The binder, a nanobody, covers a patch of strands, loops and helices on an N-acetyltransferase domain-containing protein from Cytophagales. This surface mixes hydrophobic side chains with acidic and basic ones. All structures and binding outcomes described here are computational predictions, not measurements.

Target sequence: MNLTSERLIYTQVTLAEKENYMRWYTDDVVMKYITGAGLNKEQAEARFAKSLDTNQTYPNMGFYTVKHQESGEFIGIAKFTYLDEEQTQIEVGYGMMPEHWGQGYATEMLRCLMTHAQSFPQTKELIGIVNPENNASVKVLTKQGFSLYRATFGEQPAEYYKFEL

Starting binder: QVQLVESGGGLVQPGGSLRLSCAASRSIEFFYSTGWYRQAPGKERESVASHDRYGITKYADSVKGRFTISRDNAKNTVYLQMNSLKPEDTAVYYCTTETVAEPTPSWGQGTQVTVSS

In silico complex, binder last:
Amino acid sequence: MNLTSERLIYTQVTLAEKENYMRWYTDDVVMKYITGAGLNKEQAEARFAKSLDTNQTYPNMGFYTVKHQESGEFIGIAKFTYLDEEQTQIEVGYGMMPEHWGQGYATEMLRCLMTHAQSFPQTKELIGIVNPENNASVKVLTKQGFSLYRATFGEQPAEYYKFEL
Amino acid sequence: QVQLVESGGGLVQPGGSLRLSCAASRSIEFFYSTGWYRQAPGKERESVASHDRYGITKYADSVKGRFTISRDNAKNTVYLQMNSLKPEDTAVYYCTTETVAEPTPSWGQGTQVTVSS
């Protein structure tokens, strides 16, 4: 099942989207605040396989390829995955290729995922996880009403934001 | 809170192998990260192996090529395969996990590994 927002269409990742998926996860700029650098080919292929498995296991959620509705251009990846066995928490993730930054797409993607979450009555909160040095991503979450509730420090620092449904 | 129970430790000769298991009380599918730490007498606890949610596995330099972390989601179990064991691998080994909901990592009680001729 596809999701849509003002400019974007969201399709669960399939084998046909492998090239776009690999572009995203192997890109050093995209992955700077996630893993520090792009994944190597073997790591990215393993993650692609896991993303396909997640999409098969959990209907109407998982990993989405995001494209511009009119042009069909690949914009980025959205994540909408359970974080617990009881399905009370869903992680929301959003990211786009660097050439698409600065056009309000991150906010549009996050709002779309927040609307989609209303279809999941067992879910009580949405969780966004960001590197605190990624100021743009932090602003996207806080502007949409997410609140910081946990932080980790060290080599891969992370801030955990929640939105109660 | 996740409960973790390690097993598979024991006494082994240098060059031998052991497989440690970490049974979890909840589905490990949802763990943010899993890892193994060890603490030798008189030393600080150190990371041995870890596996994060992005599929990145890290090993301490002292164990690279000899130890392998793995998991079996169906059995809710994380493993540490330890090959070519050396006396300096003698320690209590701890399994640890993090979930998004818990502010602190969960730890097991530890299992003793002794490598002695």

Residues are numbered sequentially along each chain, not by an antibody scheme. At the start, the binder's CDR1 lies against the target's Y82–E86 stretch, CDR2 meets I34, T35, L39, R47 and E91, and CDR3 reaches L83, I127, Y149, R150 and Y160. Substitutions are always in the binder, and each mutant is made from and compared with the running best, initially the starting design.

## Mutant 1: F30→H/R53→W

In CDR1, F30 packs against target Y82, L83, D84 and E85. In CDR2, R53 forms a salt bridge with target E91 and a backbone hydrogen bond to R47, and lies near the like-charged K79. Predicted binding is greatly reduced. No reliable pose emerges, so new contacts cannot be assigned. Poorer hydrophobic packing, the missing positive charge, or both may be responsible.

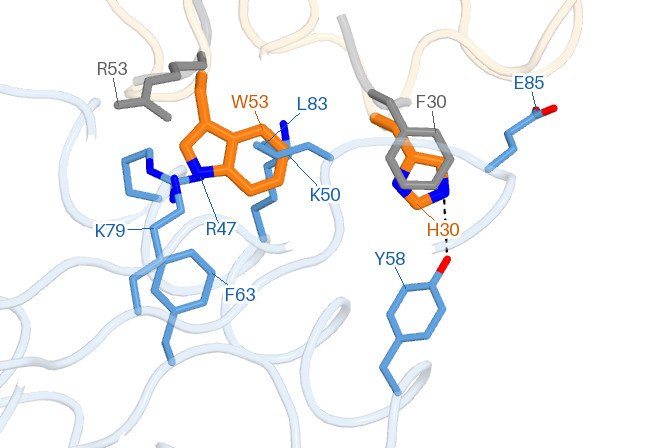
F30→H/R53→W near target R47, K79, L83 and E85, with old side chains gray, new ones orange and target residues blue. Dashes in these pictures mark polar contacts in a single prediction; the text goes by what most predictions agree on, which may be fewer bonds.

## Mutant 2: S27→N/P103→D

S27 in CDR1 rests on target E85 and makes a backbone hydrogen bond to it, while P103 in CDR3 grazes target R150. Predicted binding is essentially unchanged, and the pair is not kept. Both new residues reproduce the old contacts, which may explain the tolerance, although binder E29 loses its hydrogen bond to target Y58.

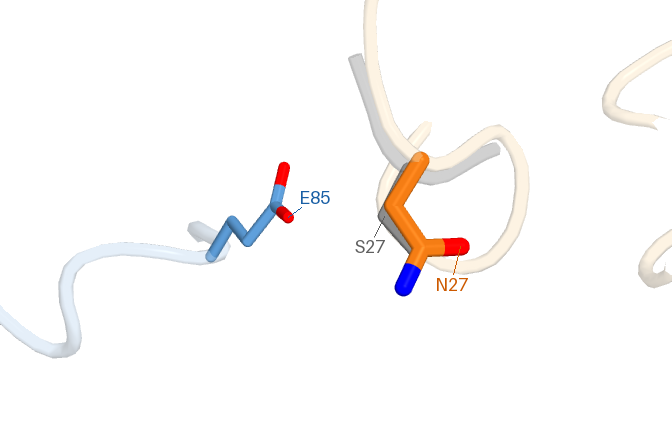
S27→N beside target E85.

## Mutant 3: Y54→G

Y54 in CDR2 packs against target I34, T35 and R47. The mutant is expected to be a weaker binder. Glycine offers only a backbone hydrogen bond to R47, and the neighboring binder residues R53 and I56 lose contacts with R47 and T35. This helical patch probably needs a side chain to engage it.

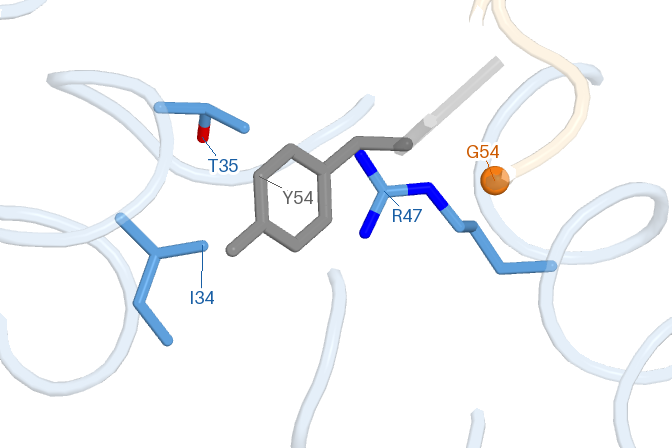
Y54→G with target I34, T35 and R47.

## Mutant 4: I56→S

I56, also in CDR2, lies against target T35 and L39. The substitution is predicted to be deleterious. Serine makes no lasting contact, and binder Y54 parts from target I34. Although binder Y32 gains contact with target Y160, the small polar side chain apparently cannot replace the hydrophobic packing of isoleucine.

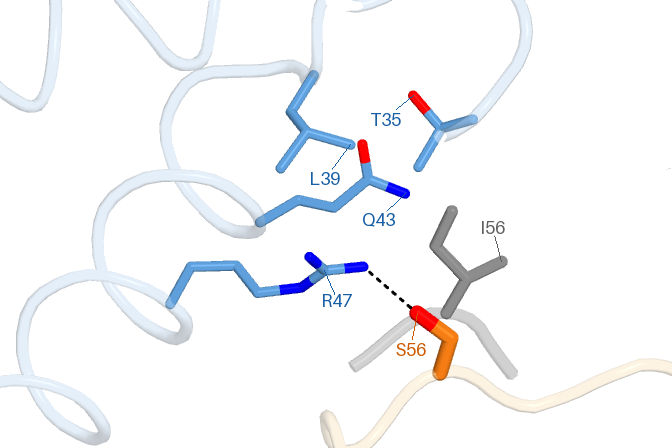
I56→S near target T35, L39, Q43 and R47.

## Mutant 5: S27→E/R53→S

S27 contacts target E85, and R53 pairs with target E91. This mutant is predicted to bind far worse. E27 places a negative charge next to E85, while S53 keeps the backbone bond to R47 but loses the salt bridge. Both changes look electrostatically unfavorable, and their effects cannot be separated.

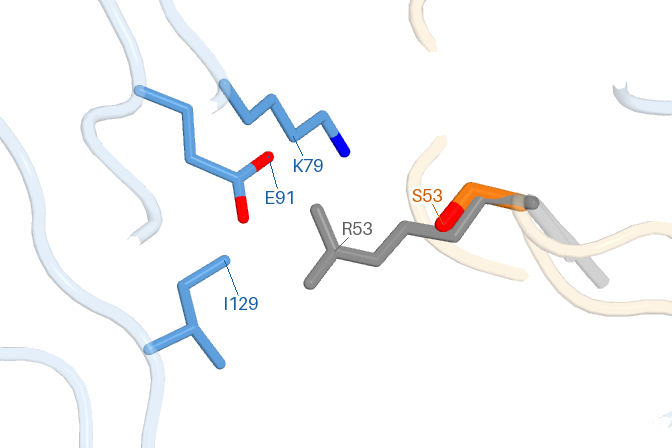
R53→S with target K79, E91 and I129.

## Mutant 6: F30→Y/P103→Y

F30 sits against target residues 82–85, and P103 lightly touches target R150. Predicted binding is reduced. Y30 preserves the packing and hydrogen-bonds to target Y58, a partner that binder E29 loses, while Y103 packs on target Y149. These contacts do not explain the decline.

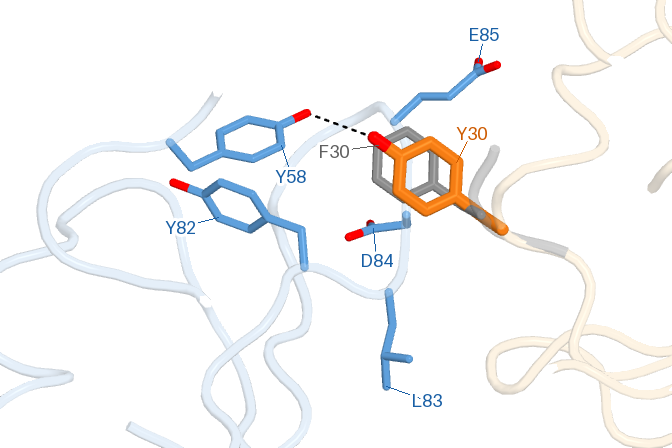
F30→Y with target Y58 and Y82–E85.

## Mutant 7: S27→Y/I56→V

S27 lies on target E85, and I56 on target T35 and L39. The result is expected to be a weaker binder. Y27 retains the E85 contacts, but the shorter V56 only brushes target Q43. Lost packing at position 56 would agree with mutant 4, though the tyrosine may also contribute.

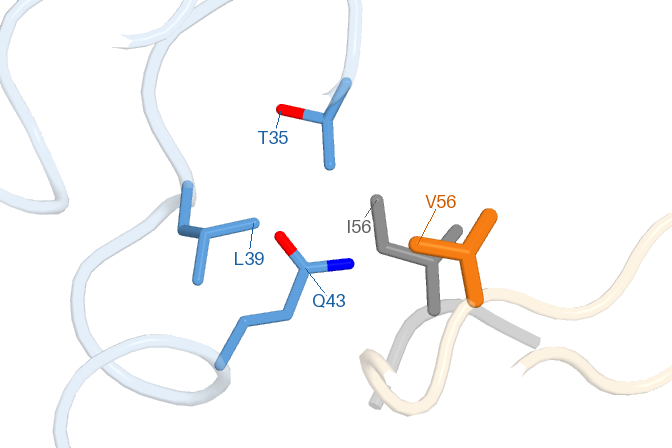
I56→V near target T35, L39 and Q43.

## Mutant 8: E102→Q

E102 in CDR3 makes a backbone hydrogen bond to target R150. The substitution is predicted to be neutral and is not retained. Glutamine makes the same bond, suggesting that the negative charge matters little here.

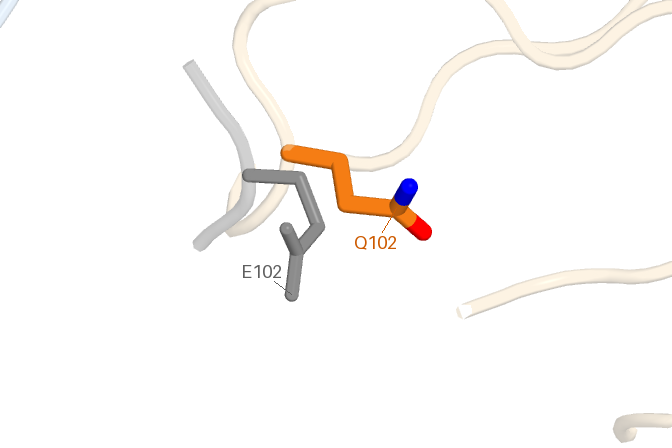
E102→Q, with no target residue close enough to be drawn.

## Mutant 9: T104→E

T104 in CDR3 has no persistent contact with the target. Predicted binding is improved, and this mutant becomes the running best. E104 itself only skims target F153, but binder Y32 and E98 now pack on target T152, and E98 hydrogen-bonds to the F153 backbone. The benefit is probably indirect, arising from a closer fit against this target loop.

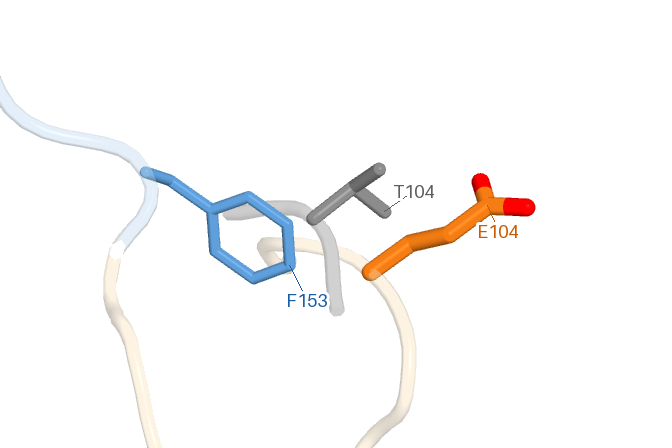
T104→E beside target F153.

## Mutant 10: Y54→D

The ring of Y54 lies against target I34, T35 and R47. The mutant is predicted to bind about as well as the running best and is not adopted. D54 gives up I34 but still packs on T35, and forms a salt bridge and a backbone hydrogen bond with R47. Charge pairing seems to compensate for the ring, which glycine could not do.

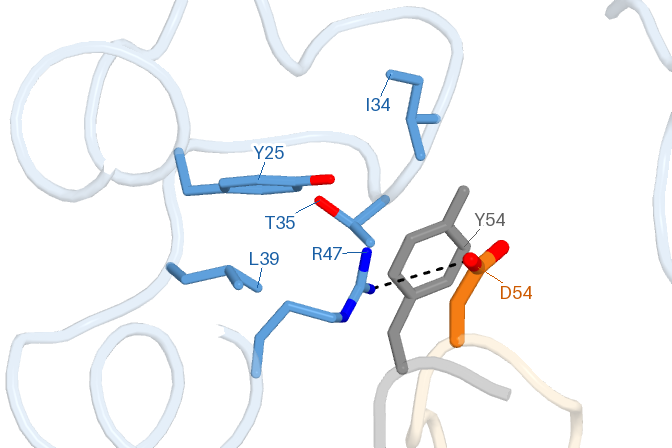
Y54→D with target Y25, I34, T35, L39 and R47.

## Mutant 11: S33→E

S33 in CDR1 makes no consistent target contact. The substitution is predicted to be deleterious. Glutamate finds no partner either, and the contacts of binder Y32 and E98 gained in mutant 9 disappear. The larger, charged side chain may disturb these nearby residues.

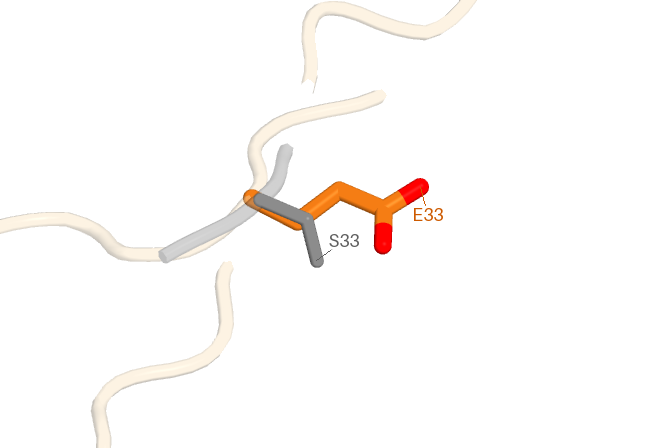
S33→E, with no target residue near enough to be shown.

## Mutant 12: E98→V

E98 in CDR3 forms a salt bridge with target R150, packs on T152 and F153, and hydrogen-bonds to Y160 and the F153 backbone. Predicted binding is reduced. Valine makes only glancing contact with R150, and binder P105 separates from F153. A new salt bridge from binder K58 to target E155 apparently cannot replace the carboxylate's polar network.

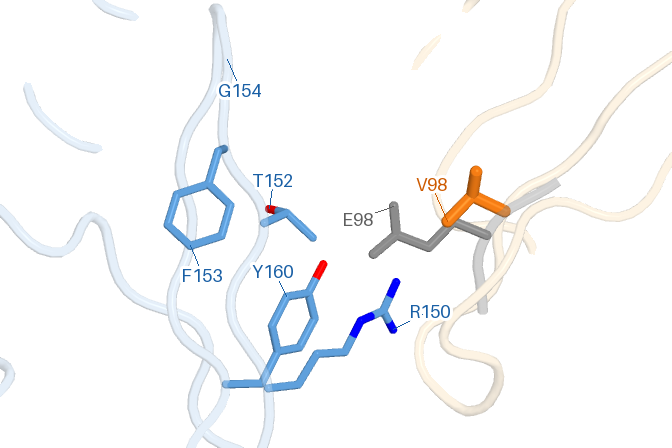
E98→V with target R150, T152, F153 and Y160.

## Mutant 13: V100→I

V100 in CDR3 nestles against target L83, I127 and Y160. The mutant is predicted to bind worse. I100 touches I129 instead of I127 and gains a backbone bond to R150, but binder Y32 loses I129 and T152, and E98 loses its salt bridge. The extra bulk probably displaces these neighbors.

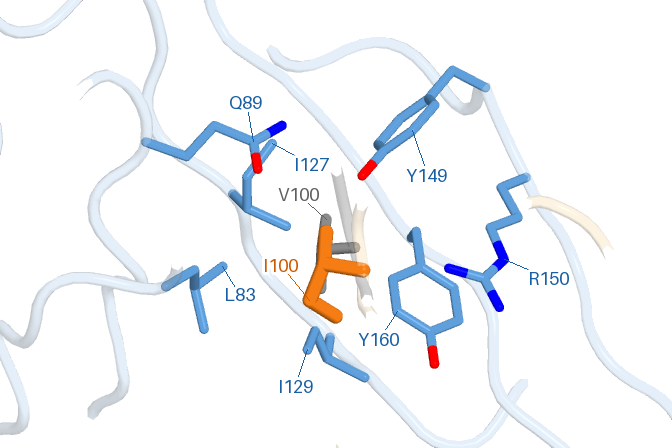
V100→I among target L83, I127, I129, R150 and Y160.

## Mutant 14: A101→M

A101 in CDR3 makes a backbone hydrogen bond to target Q89. A weaker binder is expected. M101 packs on target D84 instead, and binder Y32 and E98 lose their mutant 9 contacts, although binder K58 pairs with target E155. The long side chain may shift CDR3 out of position.

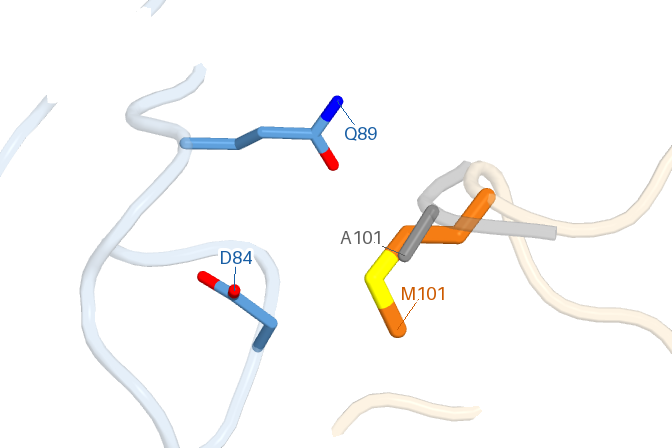
A101→M near target D84 and Q89.

## Mutant 15: S27→G

S27 touches target E85 through packing and a backbone hydrogen bond. Predicted binding is reduced. Glycine keeps only the hydrogen bond, and farther away binder Y32 and E98 leave target T152, with E98 also losing its R150 salt bridge. Greater flexibility in CDR1 is a possible cause.

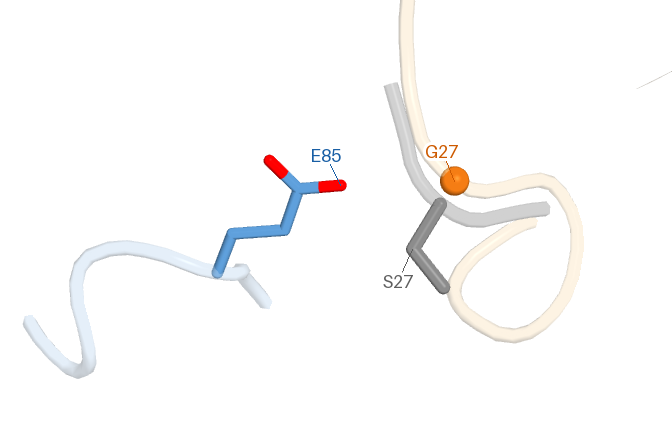
S27→G beside target E85.

## Mutant 16: V100→P

V100 occupies the hydrophobic site formed by target L83, I127 and Y160. The substitution is predicted to be beneficial and joins T104→E in the running best. P100 keeps this packing and adds a backbone hydrogen bond to target Q89. Framework residues Y37 and W107 of the binder now pack on target F153, which E98 no longer does. Proline probably stiffens CDR3 without the bulk of isoleucine.

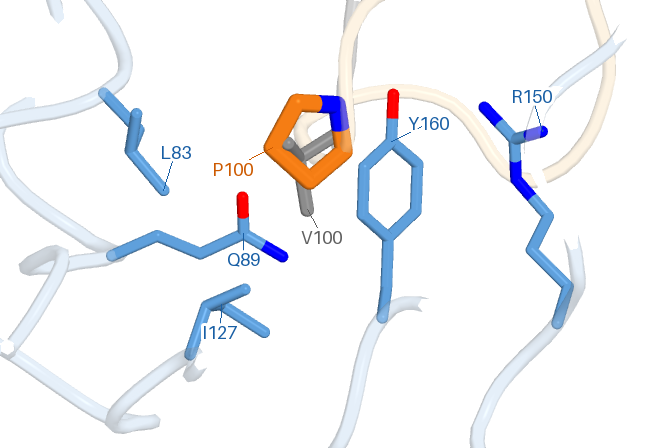
V100→P with target L83, Q89, I127, R150 and Y160.

## Mutant 17: D52→N/T99→R

D52 in CDR2 has no stable target contact, and T99 in CDR3 makes a backbone hydrogen bond to target R150. The mutant is expected to be a stronger binder, and both substitutions are carried forward. N52 packs on and hydrogen-bonds to target Q156, while R99 keeps the backbone bond and adds a salt bridge to target E85. Binder Y32 and S33 also reach target A158 and Q156, respectively. A neutral amide and a positive charge plausibly suit these acidic loops, but neither substitution is tested alone.

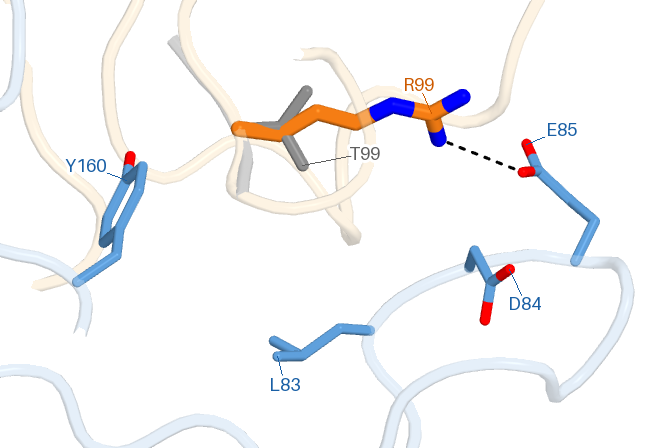
T99→R near target L83, D84, E85 and Y160.

## Mutant 18: R99→Y

R99 pairs with target E85 and bonds to R150 through the backbone. The mutant is predicted to bind worse. Tyrosine only grazes L83, D84, E85 and R150, and binder P100 loses its contacts with target Q89 and I127. This supports a preference for positive charge here, although the ring may also simply fit poorly.

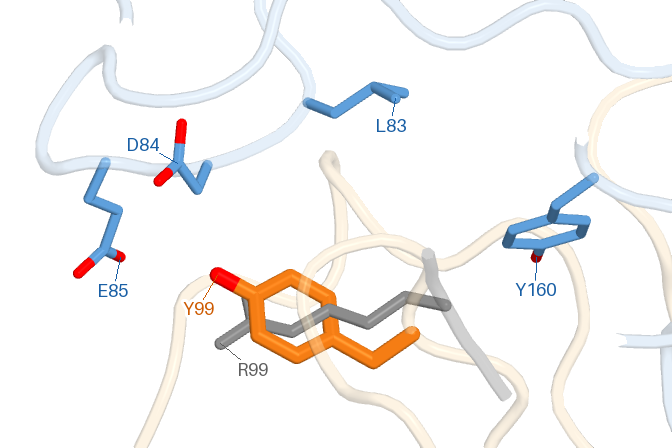
R99→Y near target L83, D84, E85 and Y160.

## Final design

The best design overall is mutant 17, carrying D52→N/T99→R/V100→P/T104→E. It is predicted to bind far better than the starting design, with a confidently modelled interface.

Final binder: QVQLVESGGGLVQPGGSLRLSCAASRSIEFFYSTGWYRQAPGKERESVASHNRYGITKYADSVKGRFTISRDNAKNTVYLQMNSLKPEDTAVYYCTTERPAEPEPSWGQGTQVTVSS

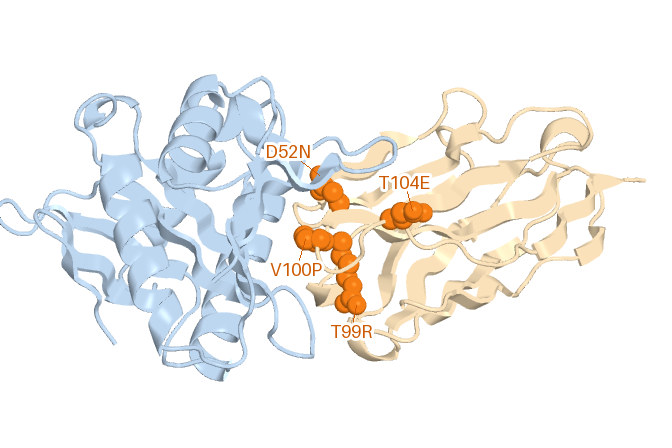
The final complex, with the target pale blue, the binder pale orange and side chains that differ from the start as orange spheres.

## What the predictions favor

In CDR3, the predictions favor glutamate at binder position 98 for target R150, Y160 and the F153 backbone, arginine at 99 for E85, and a compact proline at 100 against L83, I127 and Y160. Alanine at 101 is preferred to methionine, while position 102 binds through the backbone and accepts glutamine. Glutamate at 104 appears to help the binder settle against the target's T152–A158 loop, which binder Y32, Y37, N52 and W107 engage in the final model.

In CDR2, position 54 needs either aromatic packing or an acid that pairs with target R47, and position 56 favors isoleucine against T35. Binder F30, on target residues 82–85, and R53, paired with target E91, are best retained, although both were changed only in double mutants.

The predictions disfavor glycine at binder positions 27 and 54, shorter side chains at 56, glutamate at 33, valine at 98, tyrosine at 99, added bulk at 100 or 101 and, less certainly, a negative charge next to target E85.